# Antibody Fv design against a HEAT repeat-containing protein

The target was a HEAT repeat-containing protein from Pseudomonadota, possibly a single domain of it.

Target sequence: MSHYSKEELDRLLKSTDKNIVIDALMYLCFNIDDPEWIQDKCIEAIESGKDEDVRGLGITCIGHVARMYSQINRKKVMPVLEHQLSNESLSGRAQDALDDIESFVK

Starting Fv, numbered sequentially along each chain: VH: EVKLQESGGGLVQPGGSMKLSCVASGFTFSSSIMSWVRQSPEKGLEWVAEIDYKSKNYATHYAESVKGKFIISRDDSKSRLYLQMNSLRAEDTGIYYCVLRRGKDSSKFYWGQGTSVTVSS VL: DIQLTQSPAFMAASPGEKVTITCSVSSSILQLPLHWYQQKSETSPKPWIYGTSFLASGVPVRFSGSGSGTSYSLTISSMEAEDAATYYCQQSWSLPLTFGGGTKLEIK

Modelled complex:
Amino acid sequence: MSHYSKEELDRLLKSTDKNIVIDALMYLCFNIDDPEWIQDKCIEAIESGKDEDVRGLGITCIGHVARMYSQINRKKVMPVLEHQLSNESLSGRAQDALDDIESFVK
Amino acid sequence: EVKLQESGGGLVQPGGSMKLSCVASGFTFSSSIMSWVRQSPEKGLEWVAEIDYKSKNYATHYAESVKGKFIISRDDSKSRLYLQMNSLRAEDTGIYYCVLRRGKDSSKFYWGQGTSVTVSS
Amino acid sequence: DIQLTQSPAFMAASPGEKVTITCSVSSSILQLPLHWYQQKSETSPKPWIYGTSFLASGVPVRFSGSGSGTSYSLTISSMEAEDAATYYCQQSWSLPLTFGGGTKLEIK
């Protein structure tokens, strides 16, 4: 399996091929041990992503950070997730991530 | 709470047809990927078909074993998933589960209770 | 198509024993699309571990999952009678979604 640095992942996340971006998000969520950096990349994907699958994965990965680290930067994260509750196609993922935060973060 | 309930199974002769239904609640059905998975003693768990949601233009995908025989469909206004099964053979016997996920990269899968289909002479 | 091979197909364990069940994947995948289910007689499969290592709600902490690439495992640190069931792995990396053949775990 390939090993990617944060610098390589930053470049992959800017790709115009959504599948490259999706694979990079799946990789960084599980394989980079830096929860603040992961959250920043997820927020960027949610807010700047053009593709619904990319934005949805960004939301879901925030829930995974809550599960893995039992901590989240609520001030950065909560407004982003709560905004997505009004988006019909992303609201389910947003609720799942909020539930993970409630369950695993003090 | 996500709830999925299948119905429409039963006994059918080879060559026959049957339509399965799944009623869903506790989530936004119109933004979820819906699937059918079947289980038999001989083949174990086998994914059958899936249908994407509205913003994905309801794209469908089928296992090779059922392509051309089965038709997956959905009615978002009723929160229902369907599986029309045609030209049934004994190998189509099994328990059919309604399965949900929120997107193609989602890790959380939600399952119904299953409905039994028996294809026998 | 991605094939999943589980080992062993069946086993028995005494209370308190450590149990490890493996899932071999025919080509390398990432950890997030690898999942485990528990199934008991006359019931539907229940999500048990998702994303390789995330326990589903209500799953006891004696369960864990790990792996990468082509090799994944489910571990019970100390077997309990209620853990007797069949366990399946599943991948969602690519269509068709595929499942392992199952591991039937019995209590001695």
């Amino acid at each position: 399996m390939s090993h990617y640095s944060k610098e390589e992942l930053d470049r992959l996340l800017k790709s115009t091929d959504k599948n490259i971006v999706i694979d990079a998000l799946m990789y960084l969520c599980f394989n980079i041990d830096d929860p603040e950096w992961i959250q920043d990349k997820c927020i960027e994907a949610i807010e700047s992503g053009k593709d619904e699958d990319v934005r949805g994965l960004g939301i879901t990965c925030i829930g995974h950070v809550a599960r893995m680290y039992s901590q989240i930067n609520r001030k950065k994260v909560m407004p982003v997730l709560e905004h997505q509750l009004s988006n019909e196609s992303l609201s389910g993922r947003a609720q799942d991530a909020l539930d993970d935060i409630e369950s695993f973060v003090k | 709470e996500v709830k999925l309930q299948e119905s429409g199974g039963g006994l059918v002769q080879p060559g026959g047809s049957m339509k399965l239904s799944c009623v869903a609640s506790g989530f936004t059905f119109s933004s979820s990927i819906m699937s059918w998975v079947r289980q038999s003693p001989e083949k174990g768990l086998e994914w059958v078909a899936e249908i994407d949601y509205k913003s994905k233009n309801y794209a469908t995908h089928y296992a090779e074993s059922v392509k051309g025989k089965f038709i997956i469909s959905r009615d978002d206004s009723k929160s229902r998933l369907y599986l029309q099964m045609n030209s049934l053979r004994a190998e189509d016997t099994g328990i059919y589960y309604c399965v949900l996920r929120r997107g193609k990269d989602s890790s959380k899968f939600y399952w119904g209770q299953g409905t039994s289909v028996t294809v026998s002479s | 198509d991605i094939q999943l091979t589980q080992s062993p197909a069946f086993m028995a364990a005494s209370p308190g024993e450590k149990v490890t069940i493996t899932c071999s994947v025919s080509s390398s995948i990432l950890q997030l699309p690898l999942h485990w289910y528990q199934q008991k007689s006359e019931t539907s499969p229940k999500p048990w571990i998702y994303g390789t290592s995330f326990l589903a709600s209500g799953v006891p902490v004696r369960f864990s999952g790990s792996g990468s690439g082509t090799s994944y495992s489910l571990t019970i640190s100390s077997m309990e009678a209620e853990d007797a069931a069949t366990y399946y792995c599943q991948q969602s990396w690519s269509l068709p979604l595929t499942f392992g053949g199952g591991t039937k775990l019995e209590i001695k």

All structures were computed rather than measured, and every effect reflects how a prediction model scored the interface.

## Round 1: H:G103K

The first swap replaced H:G103 in CDR-H3, which only grazed the target's R93 (H: and L: mark the binder's heavy and light chains; target residues have no prefix). The predicted effect was negative, so the starting design remained the parent sequence. Lysine lay against G92, and the binder adopted a different pose, suggesting little room for a side chain here.

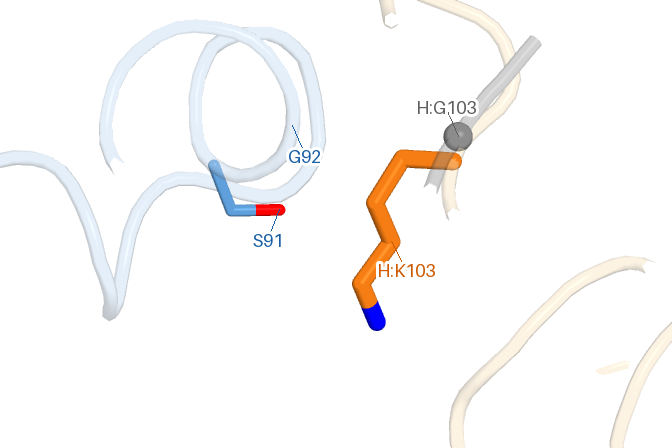
H:G103K near S91 and G92, with the old binder overlaid on the new pose, the old side chain gray, the new one orange and target residues blue. Only one of the repeated predictions is pictured each time, with dashes for its possible hydrogen bonds; some don't hold up in repeat predictions, and the text doesn't count them.

## Round 2: H:S31D, L:L32P

H:S31 in CDR-H1 hydrogen-bonded to the E88 backbone and touched S89, while L:L32 in CDR-L1 rested against M26, C29, F30 and H64. Swapping both was predicted to be severely damaging, and neither was kept. The model could not place the variant reliably. Aspartate may have been repelled by E88, or proline may have distorted a loop making hydrophobic contacts.

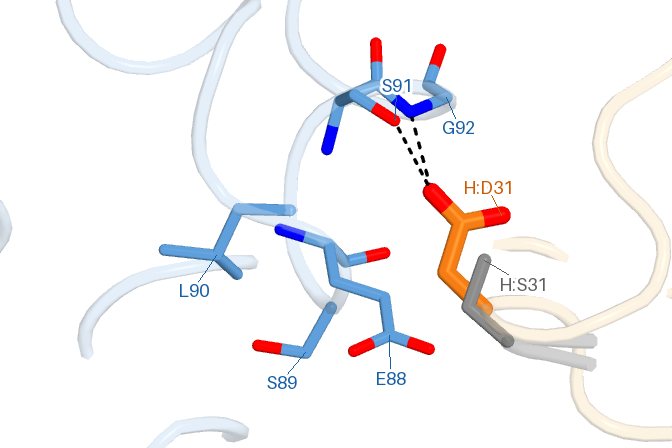
H:S31D with target residues E88 through G92.

## Round 3: H:D105F, H:K108R, L:S57V

In CDR-H3, H:D105 touched L57, and H:K108 formed a salt bridge with D100 while lying near the positive R67. L:S57 in CDR-L2 had no consistent contact. The triple swap was superior by the score and became the parent sequence.

H:F105 nestled against I22, M26 and D53. H:R108 kept the D100 bridge and added one to D96, though still near R67, and L:V57 made no lasting contact. An aromatic ring plausibly suited the largely nonpolar patch better than a carboxylate, but no swap was tested alone.

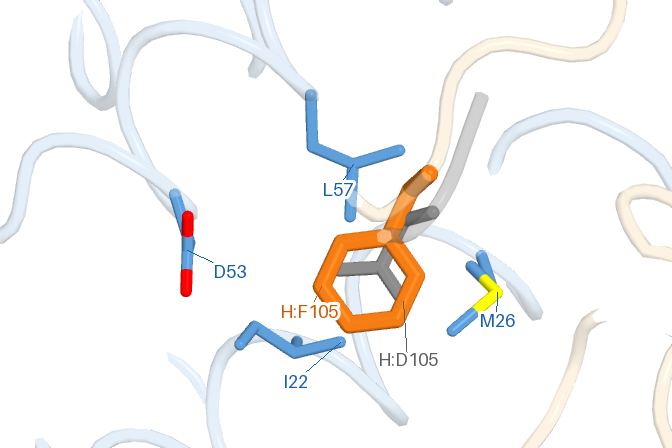
H:D105F beside I22, M26, D53 and L57.

## Round 4: H:F105I

This round exchanged the ring that contacted I22, M26 and D53 for a branched aliphatic group. The swap was expected to hurt and was dropped. Isoleucine touched M26 and L57 but not I22 or D53, and H:S55 lost a hydrogen bond to S89. Despite new contacts by H:Y53 and L:Y50, the smaller side chain probably covered the patch less well.

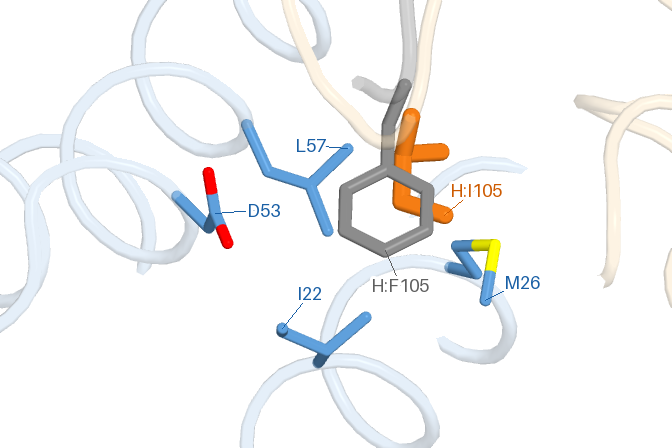
H:F105I with I22, M26, D53 and L57.

## Round 5: H:R102E

H:R102 in CDR-H3 lay along G92, R93 and D96 and formed a salt bridge with D96. Reversing its charge had a strongly negative predicted effect, leaving the parent sequence unchanged. No trustworthy pose emerged. Glutamate presumably turned the attraction to D96 into repulsion.

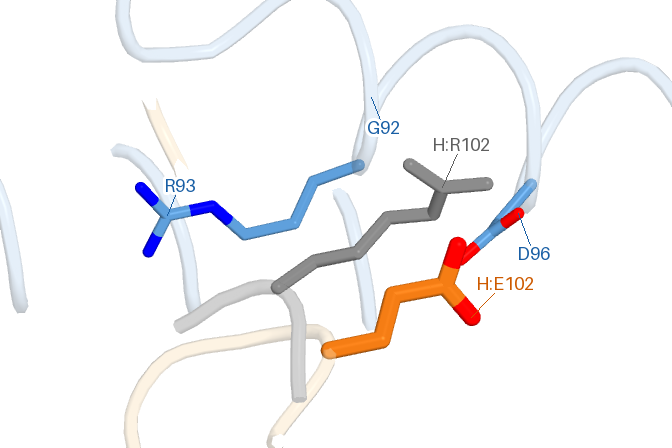
H:R102E near G92, R93 and D96, with the variant superimposed on the earlier design's pose.

## Round 6: L:L30W

L:L30 in CDR-L1 contacted M1, D23, M26 and Y27. Tryptophan was predicted to be advantageous and was carried forward. It gave up M1 but retained the other contacts and hydrogen-bonded to D23; meanwhile H:F105 reached L57 and L:W93 reached I22. Indole likely suited this site by combining a broad nonpolar face with an NH donor for the carboxylate.

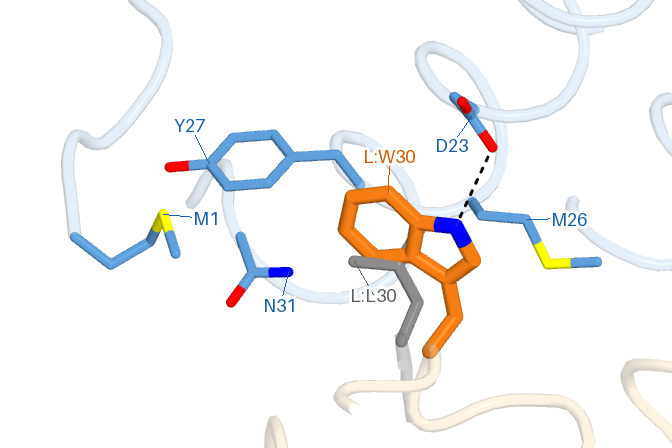
L:L30W among M1, D23, M26, Y27 and N31.

## Round 7: H:S31W, L:Q31I, L:Y50F

H:S31 bonded to the E88 backbone and touched S89, L:Q31 in CDR-L1 leaned on F30, and the framework residue L:Y50 lay against R67 and hydrogen-bonded to it. By the score, the variant was far inferior, and it was discarded.

H:W31 contacted E88 and S89, L:I31 stayed on F30, and L:F50 touched R67 and F104, but none formed a hydrogen bond. The H:S55–E52 and L:W30–D23 bonds also disappeared. These polar losses may together have explained the decline.

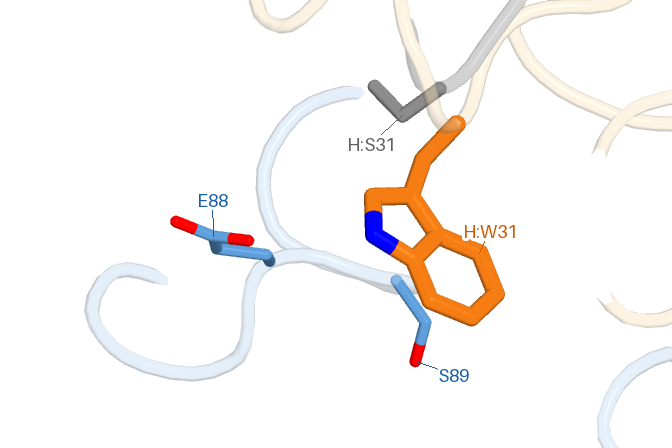
H:S31W against E88 and S89.

## Round 8: H:Y53K, L:Q31M

H:Y53 in CDR-H2 rested on E52 and hydrogen-bonded to both E52 and R93, while L:Q31 touched F30. The pair was expected to hurt badly and was not retained. In an altered pose, lysine merely brushed S91 and methionine met M26. Tyrosine's hydroxyl can both donate and accept hydrogen bonds, a role lysine could not copy, though either swap might have been responsible.

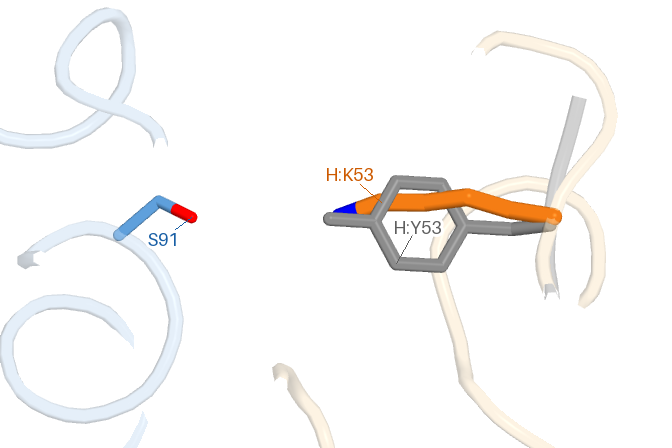
H:Y53K near S91, with the old binder overlaid on the new pose.

## Round 9: H:G103I

The glycine that skimmed R93 was now replaced with a hydrophobic residue. The predicted effect was sharply negative, so glycine stayed. Isoleucine pressed against R93 and H:Y53 gained S89, but H:F105 lost L57. Since lysine had also fared poorly, the loop probably needed glycine's small size or backbone freedom.

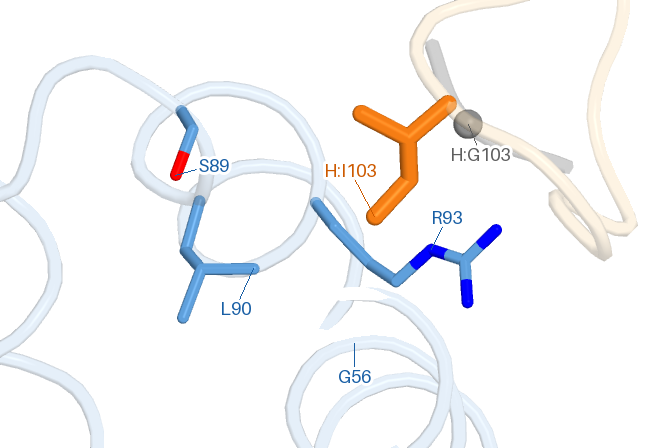
H:G103I amid G56, S89, L90 and R93.

## Round 10: H:S31N

The serine contacting S89 and the E88 backbone became asparagine. This swap was predicted to be tolerated, with no clear gain, and the parent sequence stood. Asparagine preserved both interactions and added a hydrogen bond to S91, while the H:R102 backbone bonded to R93. A small, neutral polar residue apparently sufficed; the contacts did not explain why extra bonds brought no benefit.

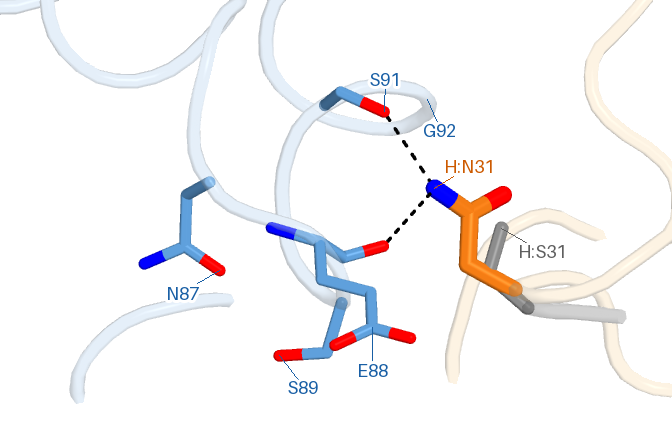
H:S31N with N87, E88, S89, S91 and G92.

## Round 11: H:R102Y, L:Y50L

H:R102 touched G92 and was salt-bridged to D96, and L:Y50 hydrogen-bonded to R67. The predicted effect of swapping both was about neutral, and they were not adopted. Tyrosine spread over G92, R93 and D96, whereas leucine scarcely reached R67. H:S31 also lost its bond to E88. Ring packing may have offset the missing bridge, so a positive charge at H:102 seemed dispensable.

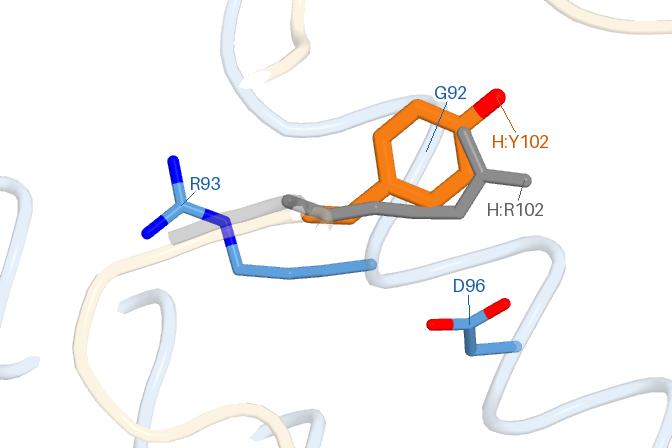
H:R102Y alongside G92, R93 and D96.

## Round 12: H:S30T, H:R108L, L:W30M

H:S30 in CDR-H1 hydrogen-bonded to E88, H:R108 bridged D96 and D100, and L:W30 bonded to D23 while covering M26 and Y27. The combination was inferior by the score and was set aside.

Threonine hardly met E88, leucine had no stable partner, and methionine kept only nonbonded contacts with D23 and M26. H:F105 and L:W93 also lost L57 and I22, respectively. Each swap removed a polar link to an acidic residue, so all three could have contributed.

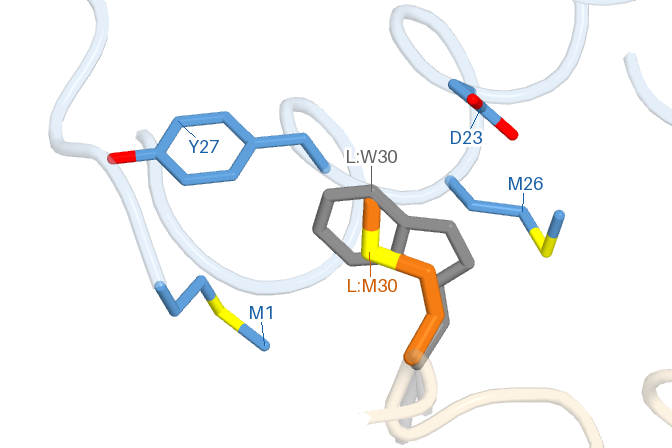
L:W30M with M1, D23, M26 and Y27.

## Round 13: L:Y50Q, L:F54M

L:Y50 lay against R67 and hydrogen-bonded to it, while L:F54 in CDR-L2 contacted F30, H64 and R67. The predicted effect was positive, and both swaps entered the parent sequence.

Glutamine preserved the interactions with R67, and methionine kept H64 and R67 but lost F30. H:K104 also left D53. Flexible side chains may have fitted around R67 more easily than two rings, but the contacts alone did not account for the gain.

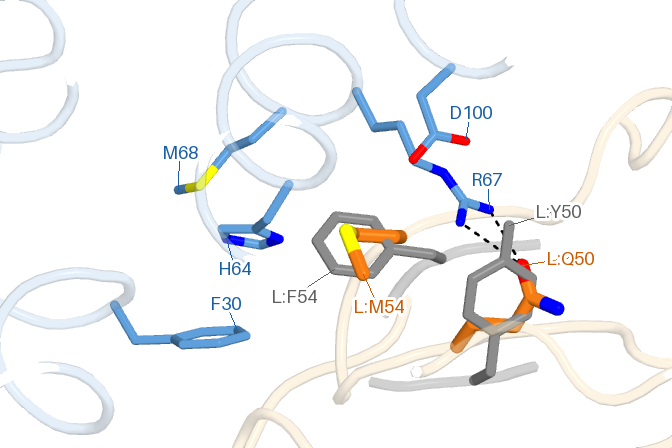
L:F54M and L:Y50Q near F30, H64, R67, M68 and D100.

## Round 14: H:F105Y, H:S107L, L:L32S

H:F105 covered I22, M26 and L57, H:S107 in CDR-H3 lightly touched T60 and R67, and L:L32 sat on M26 and F30. These swaps were predicted to be damaging and went no further.

Tyrosine retained the ring's partners and leucine reached H64, but L:S32 made no dependable contact. Although a few contacts formed elsewhere, L:W30 lost M26 and its D23 bond, and L:Q31 lost its bond to N31. Shrinking L:L32 may have loosened CDR-L1, though that swap was not isolated.

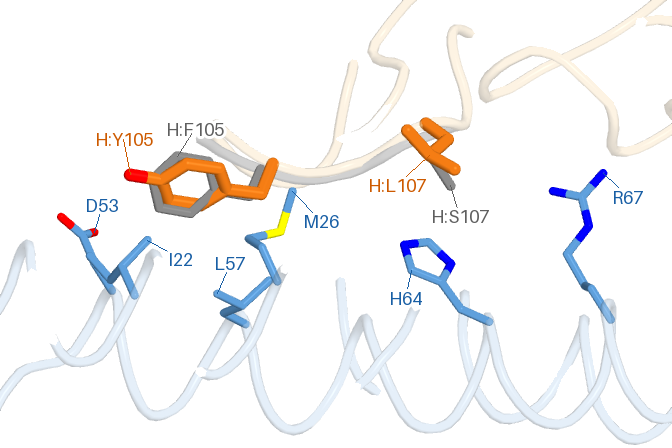
H:F105Y and H:S107L with I22, M26, D53, L57, H64 and R67.

## Round 15: H:S55P, H:F105L

H:S55 in CDR-H2 hydrogen-bonded to E52, and H:F105 rested on I22, M26 and L57. The pair was expected to hurt, so the parent sequence was retained.

Leucine touched the same residues, while proline lost the E52 bond and met E88 and S89. H:K56 switched its salt bridge from D53 to E52, and H:K104 took up D53. A rearranged CDR-H2 or the loss of the ring could each have caused the decline.

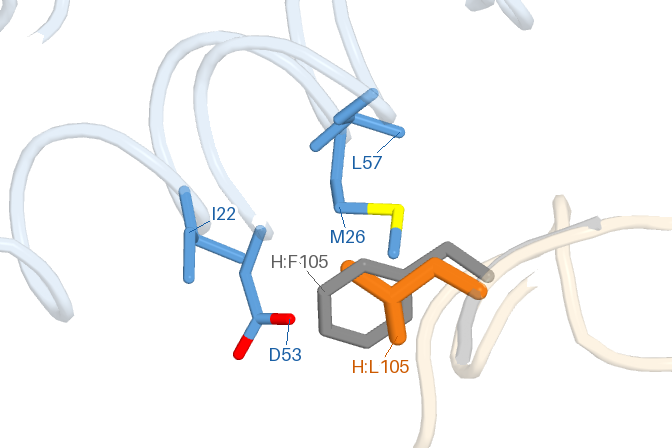
H:F105L beside I22, M26, D53 and L57.

## The final design and what the target favored

The best design came from round 13 and carried H:D105F, H:K108R, L:L30W, L:Y50Q, L:F54M and L:S57V. It was far superior to the start by the score, with a confidently predicted interface in which L:V57 touched F104.

Final sequence: VH: EVKLQESGGGLVQPGGSMKLSCVASGFTFSSSIMSWVRQSPEKGLEWVAEIDYKSKNYATHYAESVKGKFIISRDDSKSRLYLQMNSLRAEDTGIYYCVLRRGKFSSRFYWGQGTSVTVSS VL: DIQLTQSPAFMAASPGEKVTITCSVSSSIWQLPLHWYQQKSETSPKPWIQGTSMLAVGVPVRFSGSGSGTSYSLTISSMEAEDAATYYCQQSWSLPLTFGGGTKLEIK

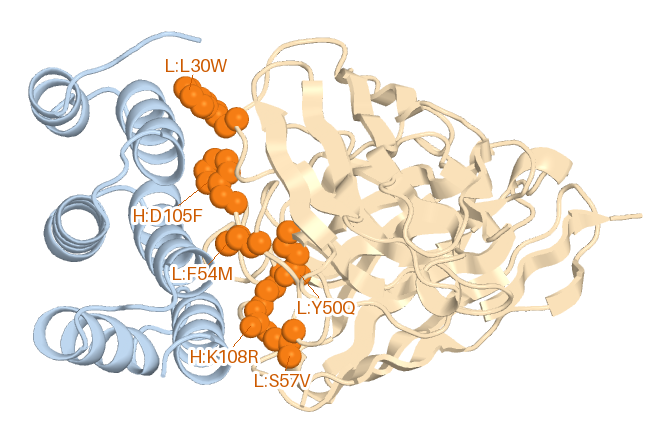
The final complex, with the target pale blue, the binder pale orange and side chains differing from the start as orange spheres.

The predictions favored large hydrophobic side chains around the target's M26: phenylalanine at H:105 over I22 and L57, tryptophan at L:30 bonding to D23, leucine at L:32 against F30, and the untested L:W93. Acidic residues were met by complementary partners, with H:Y53 and H:S55 at E52, H:K56 at D53, and H:R102 and H:R108 at D96 and D100. Around R67 and H64, the polar L:Q50 and flexible L:M54 were preferred as a pair. Serine or asparagine suited H:31.

The clearest things to avoid, according to the predictions, were lysine or isoleucine in place of H:G103, a negative charge at H:102, and isoleucine at H:105. Combined swaps also argued, less directly, against removing L:L32 or trading several hydrogen bonds for nonpolar contact.